# Shaping a minibinder against nucleoside 2-deoxyribosyltransferase

The target is a nucleoside 2-deoxyribosyltransferase protein from Alphaproteobacteria.

Target sequence: MTTIYLAGPEVFLPDAMPIMAEKRRLARQFGFEPTGPGSDENQTPVKRTAAEIYARNDDAMRRADICLANITPFRGVSADPGTVYEIGFMIALGKSVFAYTNHPDDYGLRVRSIWYAGQTIDETSGRPRGPDGIAIEHHGMADNLMIDGGIEATGGKVFRAMALPADPARDLTIYFEALQTIASMRG

Starting binder sequence: MDERTKDLIKLKFEQILEKAEEFKKNADEMSPEARERFVKRLLEFIDSTKLFVELALKEEKEEEAKQ

All structures, and the effect of every mutation, are inferred from computational predictions rather than measured.

## The centre, around target M162 and E177

The predicted outcome of K12→Q/K19→R/F38→Y/F45→S in the binder is a loss of target engagement. In the starting design, K12 forms a salt bridge with target E177, K19 and F45 rest against target M162, and F38 has no consistent partner. The variant cannot be placed reliably on the target. Removing a charge pair and an aromatic ring beside methionine could both be costly, but the four mutations cannot be separated. The starting design remains the template, meaning the best design so far, on which each variant is built.

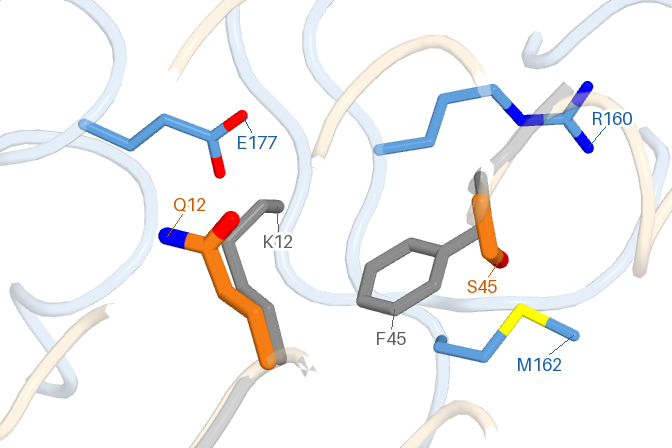
K12→Q/F45→S laid onto the earlier pose near target R160, M162 and E177, with old side chains gray, new ones orange and target residues blue. Dashes in these pictures mark polar contacts in a single prediction; the text goes by what most predictions agree on, which may be fewer bonds.

As I read the prediction, S48→D is a gain for binding. On binder helix 2, serine hydrogen bonds to target E177, whereas aspartate forms a salt bridge with target K157. Pairing a carboxylate with that lysine is probably worth more than the neutral hydrogen bond it replaces. D48 enters the template.

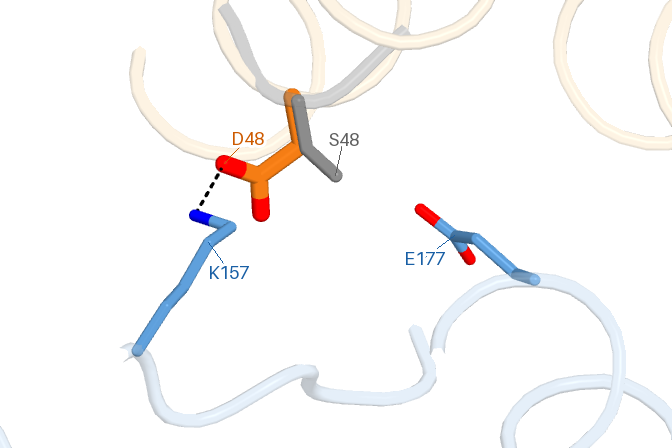
S48→D with target K157 and E177.

## The target helix bearing F176, Q180 and S184

With T5→A/L8→A, the binder is predicted to hold the target less tightly. Both positions lie early in helix 1, where T5 hydrogen bonds to target Q180 and L8 lies against target F176 and E177. Alanine offers neither a hydroxyl nor leucine's nonpolar reach, so either loss might matter, and the variant has no dependable bound arrangement to inspect. The template is unchanged.

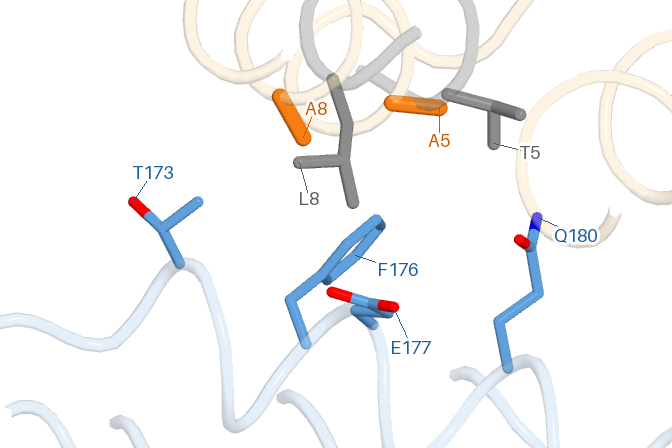
T5→A/L8→A with target T173, F176, E177 and Q180.

For E59→I, computed binding is about steady. Late in helix 2, glutamate's hydrogen bond to target S184 gives way to isoleucine packing against target Q180. Elsewhere, binder L8 gains contact with target T173, and binder T5 loses its bond to Q180. These changes may roughly cancel, and the template keeps E59.

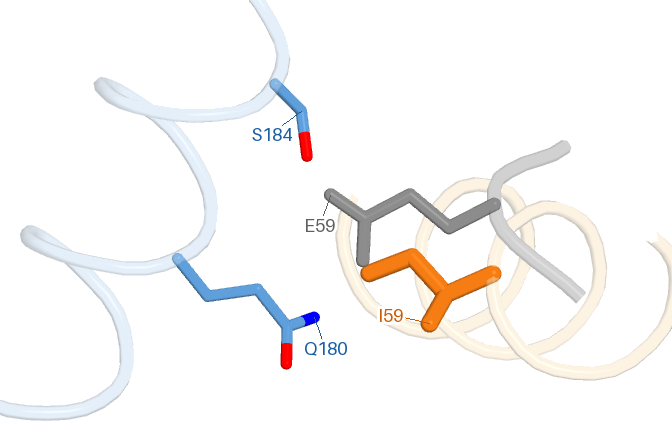
E59→I with target Q180 and S184.

With T5→A/L55→N in place, the modelled binder engages the target better than the template does. A5 gives up the hydrogen bond to target Q180 and settles against target F176. On helix 2, L55 lies against target T181 and S184, whereas the amide of N55 hydrogen bonds to Q180 and S184, a plausible match for this polar patch.

Other contacts appear too: binder D2 hydrogen bonds to target Q29, binder L8 meets target T173, and binder R37 forms a salt bridge with target D106. The whole binder may be seated a little differently, and neither mutation can take sole credit. Both are carried forward.

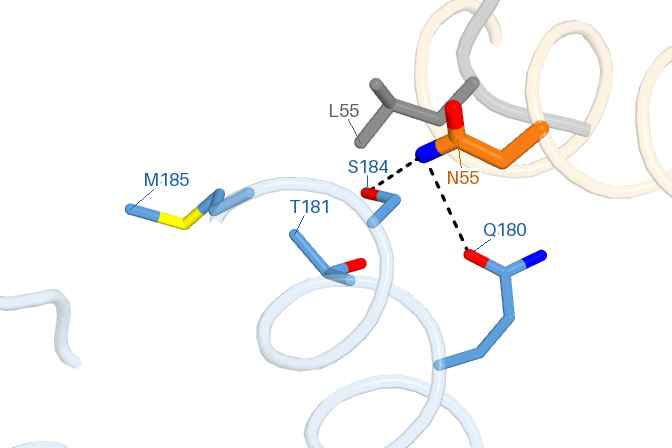
L55→N with target Q180, T181, S184 and M185.

## The target's loops and the flanks of the site

The Q15→V/R41→N/F52→G/E59→L variant is predicted to be a far weaker binder than the template. Binder Q15 and E59 only graze the target, but the other two are well engaged. R41 hydrogen bonds to the backbone of target P104 and A161, and F52 lies across target F176, E177 and Q180.

No reliable placement emerges for the variant. Asparagine lacks arginine's reach, and glycine both removes the ring and tends to destabilize a helix, so these are the likeliest causes, though neither is tested alone. All four mutations are dropped.

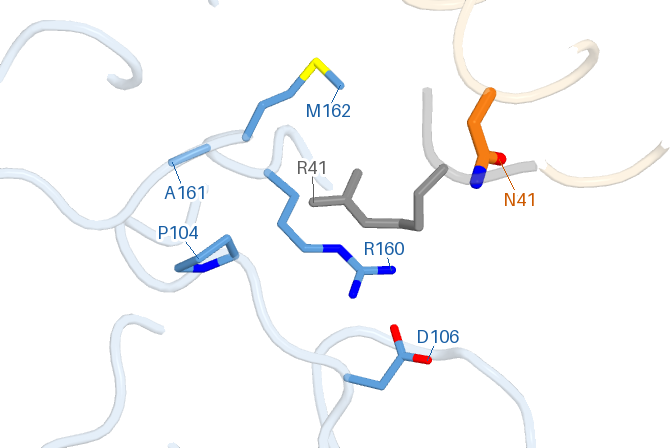
R41→N with target P104, D106, R160, A161 and M162.

The computed result of R4→W/R37→H is a loss of engagement. On helix 1, R4 forms a salt bridge with target E22, despite the nearby positive charge of target R25. Tryptophan keeps the contacts with target L26 and F176 and adds L172 and T173, but cannot pair charges. On helix 2, H37 retains only a hydrogen bond to target D106, where arginine has a salt bridge plus a bond to the backbone of target G140. The extra packing apparently does not repay the lost polar interactions, and both arginines stay.

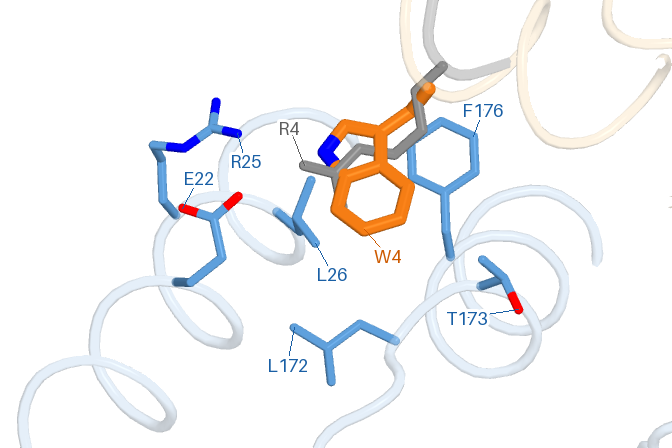
R4→W with target E22, R25, L26, L172, T173 and F176.

## The target surface from F176 to S184

On my reading of the model, K58→R makes little difference to binding. The lysine on helix 2 has no lasting target contact, and arginine only brushes target S184. Keeping the charge while adding so little contact fits a neutral result. The template retains K58.

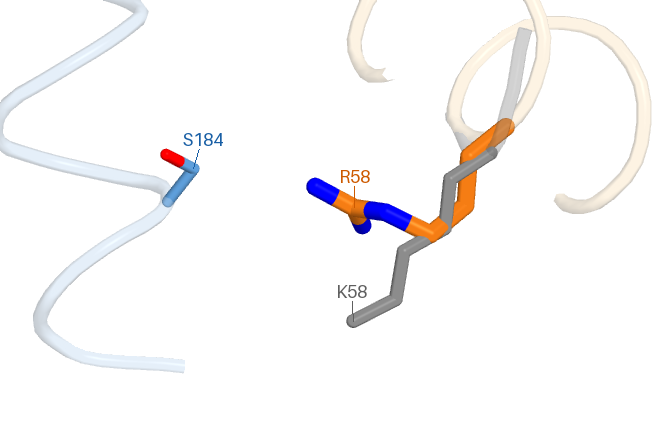
K58→R with target S184.

With A5→M, the binder is expected to bind less tightly. Alanine sits against target F176, and methionine reaches both F176 and target F30. Although methionine generally suits aromatic neighbours, its bulk may disturb the seating of helix 1 here. The contacts alone do not explain the loss. A5 stays.

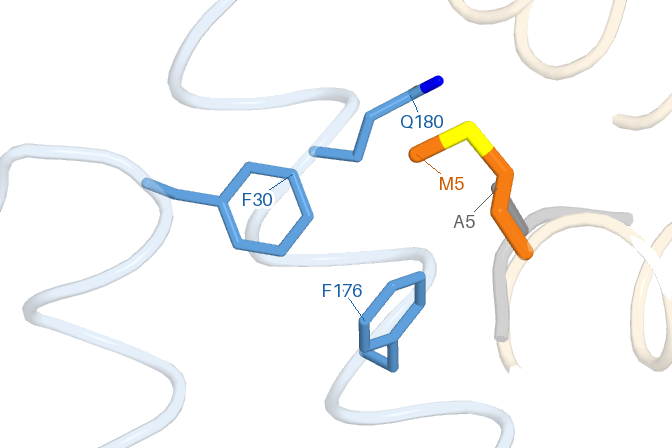
A5→M with target F30, F176 and Q180.

For L51→T, predicted binding is higher. On helix 2, leucine and threonine alike make only glancing contact with target T181, so the contacts offer no explanation. A smaller, more polar side chain may simply suit this marginal position. T51 joins the template.

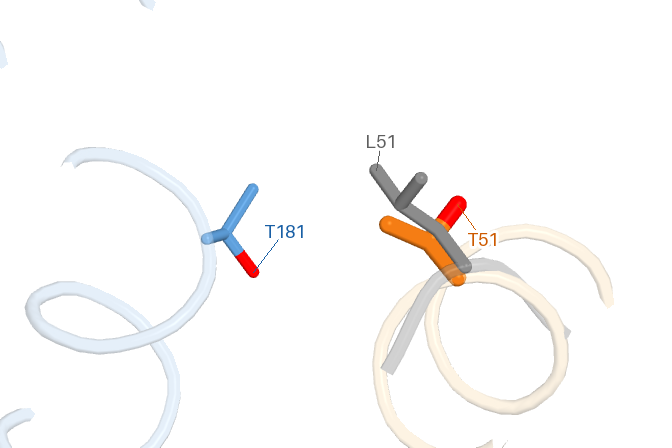
L51→T with target T181.

With A56→S/E59→I in place, modelled engagement is better than the template's. Before the change, both helix 2 residues only skim target Q180. Afterwards, the S56 hydroxyl hydrogen bonds to it and I59 rests against it, while binder N55 loses its own bond to that glutamine. Since E59→I alone is about neutral, serine may be the contributor, but that comparison uses an earlier template, and the two could act together. Both are kept.

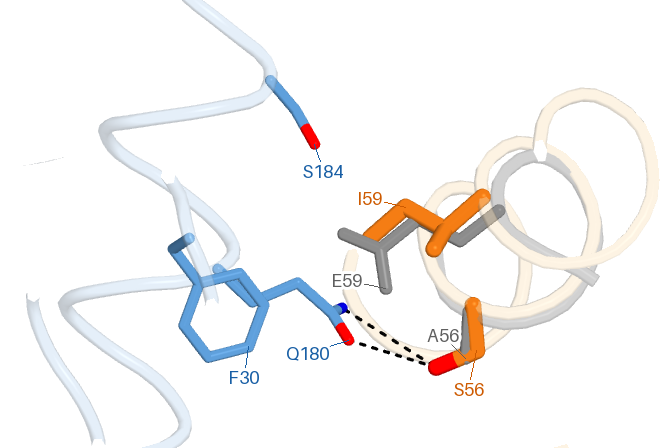
A56→S/E59→I with target F30, Q180 and S184.

## Target M162 and its charged neighbours

The K12→Q/L42→Y/F45→E/D48→L variant is computed to be a far weaker binder than the template. It removes the charges behind two salt bridges, binder K12 with target E177 and binder D48 with target K157. It also alters L42 and F45, which both cover target M162, putting a carboxylate where an aromatic ring meets that nonpolar side chain. The variant's position on the target is uncertain, and any of these changes could contribute. None is retained.

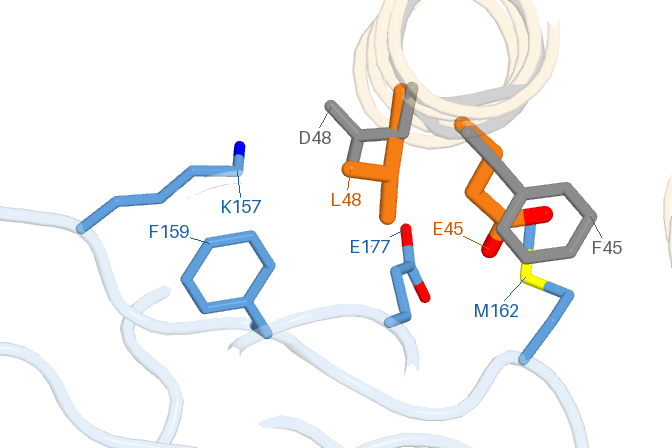
F45→E/D48→L laid onto the earlier pose near target K157, F159, M162 and E177.

## Both binder helices along target T173 to S184

The predicted effect of S56→Y on engagement is a loss. Serine hydrogen bonds to target Q180, whereas tyrosine hardly contacts it. Both carry a hydroxyl, but tyrosine holds it much farther from the backbone, probably too far to make the same bond. S56 remains.

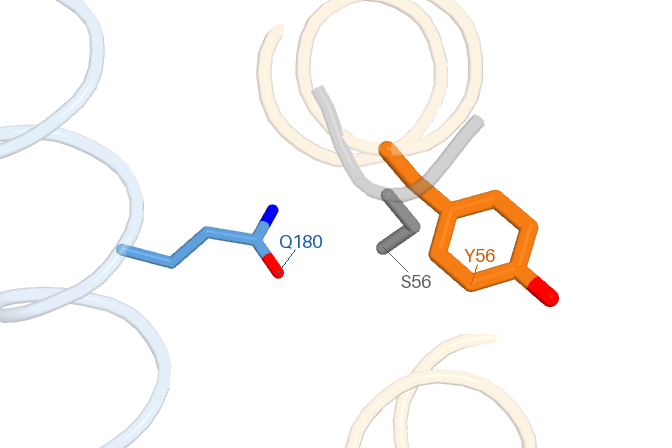
S56→Y with target Q180.

As I see the prediction, L8→A is a loss for binding. Leucine on helix 1 fits against target T173 and E177, while alanine keeps just a faint contact with T173. This single mutation suggests that leucine's bulk fills useful space, and it may also account for the earlier result with T5→A/L8→A. The template keeps L8.

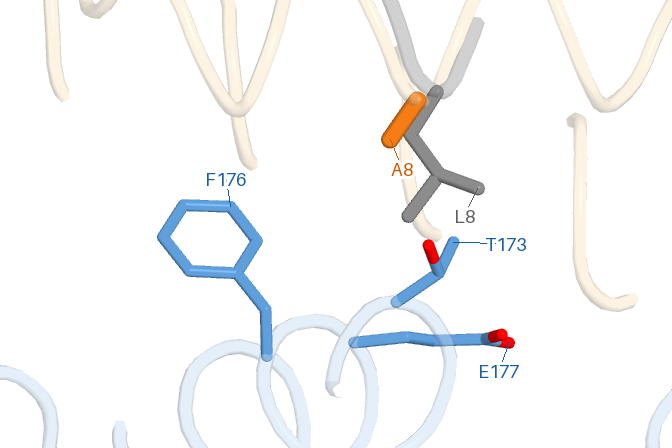
L8→A with target T173, F176 and E177.

With L42→E/N55→W, the modelled binder appears to bind far less tightly. L42 lies against target M162, which glutamate scarcely meets. N55 contacts target Q180 and S184, while tryptophan keeps only S184. Binder R37 also loses its hold on target G140. A charge beside methionine and a large ring on a polar patch are both plausible liabilities, but their shares are unknown. Neither is carried forward.

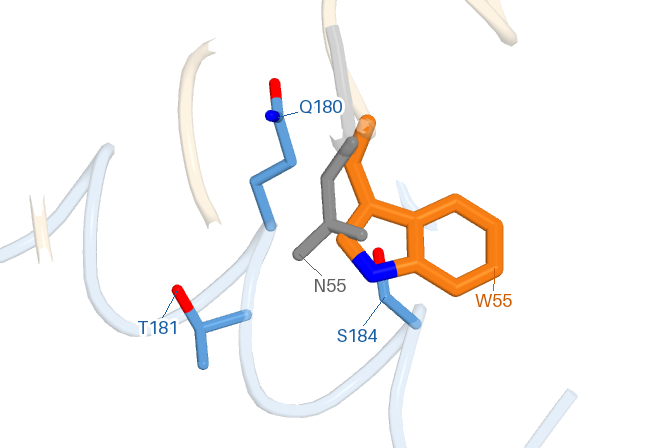
N55→W with target Q180, T181 and S184.

For S56→H, computed binding is far lower. Like tyrosine, histidine loses the hydrogen bond to target Q180 and makes only slight contact with it. Together with alanine, these variants suggest that position 56 suits a side chain that is both small and able to hydrogen bond. The contacts do not show why histidine costs more than tyrosine. Serine stays in the template.

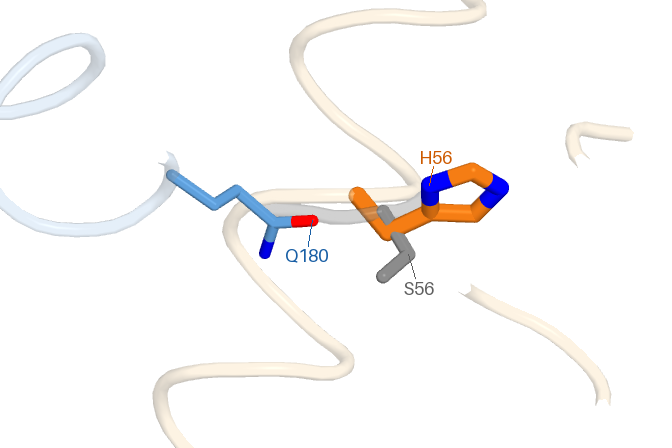
S56→H with target Q180.

With K24→R/A34→E/K50→V/K58→R in place, the target is predicted to be engaged better than by the template. Position 24 on helix 1 and positions 34 and 50 on helix 2 have no persistent target contact before or after. R58 hydrogen bonds to target S184, where lysine has no regular partner. That bond may help, but K58→R alone is about neutral on an earlier template, and the other mutations could act indirectly through the binder's fold or charge. All four are kept.

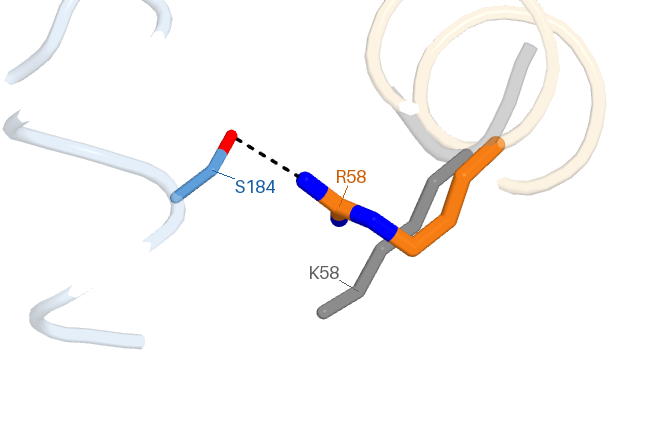
K58→R with target S184.

## The whole interface

This variant is the best design overall, with a confidently modelled interface and far better predicted binding than the start. It carries T5→A/K24→R/A34→E/S48→D/K50→V/L51→T/L55→N/A56→S/K58→R/E59→I.

Final binder sequence: MDERAKDLIKLKFEQILEKAEEFRKNADEMSPEERERFVKRLLEFIDDTVTFVENSLRIEKEEEAKQ

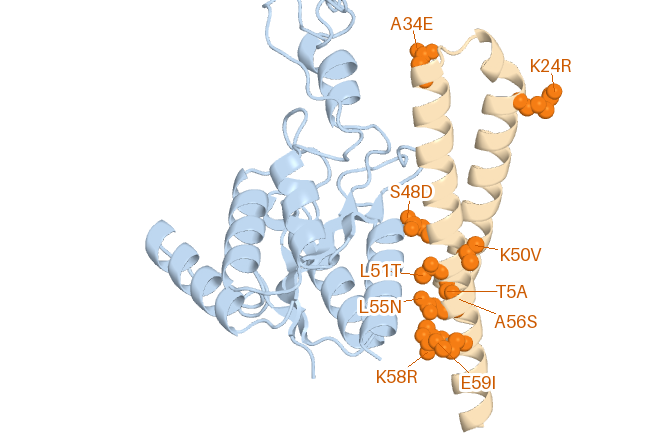
The whole final complex, with the target pale blue, the binder pale orange and side chains that differ from the start as orange spheres.

The predictions favor a nonpolar centre, with binder L8 and F52 against the target helix around E177 and binder F45 against target M162, probably helped by a nonpolar residue at binder position 42. Around it they favor complementary charges: binder R4, K12, R37 and D48 pair with target E22, E177, D106 and K157, respectively, while the long binder R41 reaches the backbone of the target's loops. Of these, only L8 and D48 are supported by single mutations; the rest are inferred from contacts and grouped changes.

Near target Q180, T181 and S184, the predictions favor compact polar side chains, most clearly binder S56 and T51. Binder N55, R58 and I59 also fit here, though each arrives with other mutations. Beside target F176, alanine does better than methionine at binder position 5.

The predictions argue against rings at binder position 56 and against shortening L8. With less certainty about the individual mutations, they also disfavor breaking the salt bridges, stripping away binder F45 or F52, and placing acidic side chains against target M162.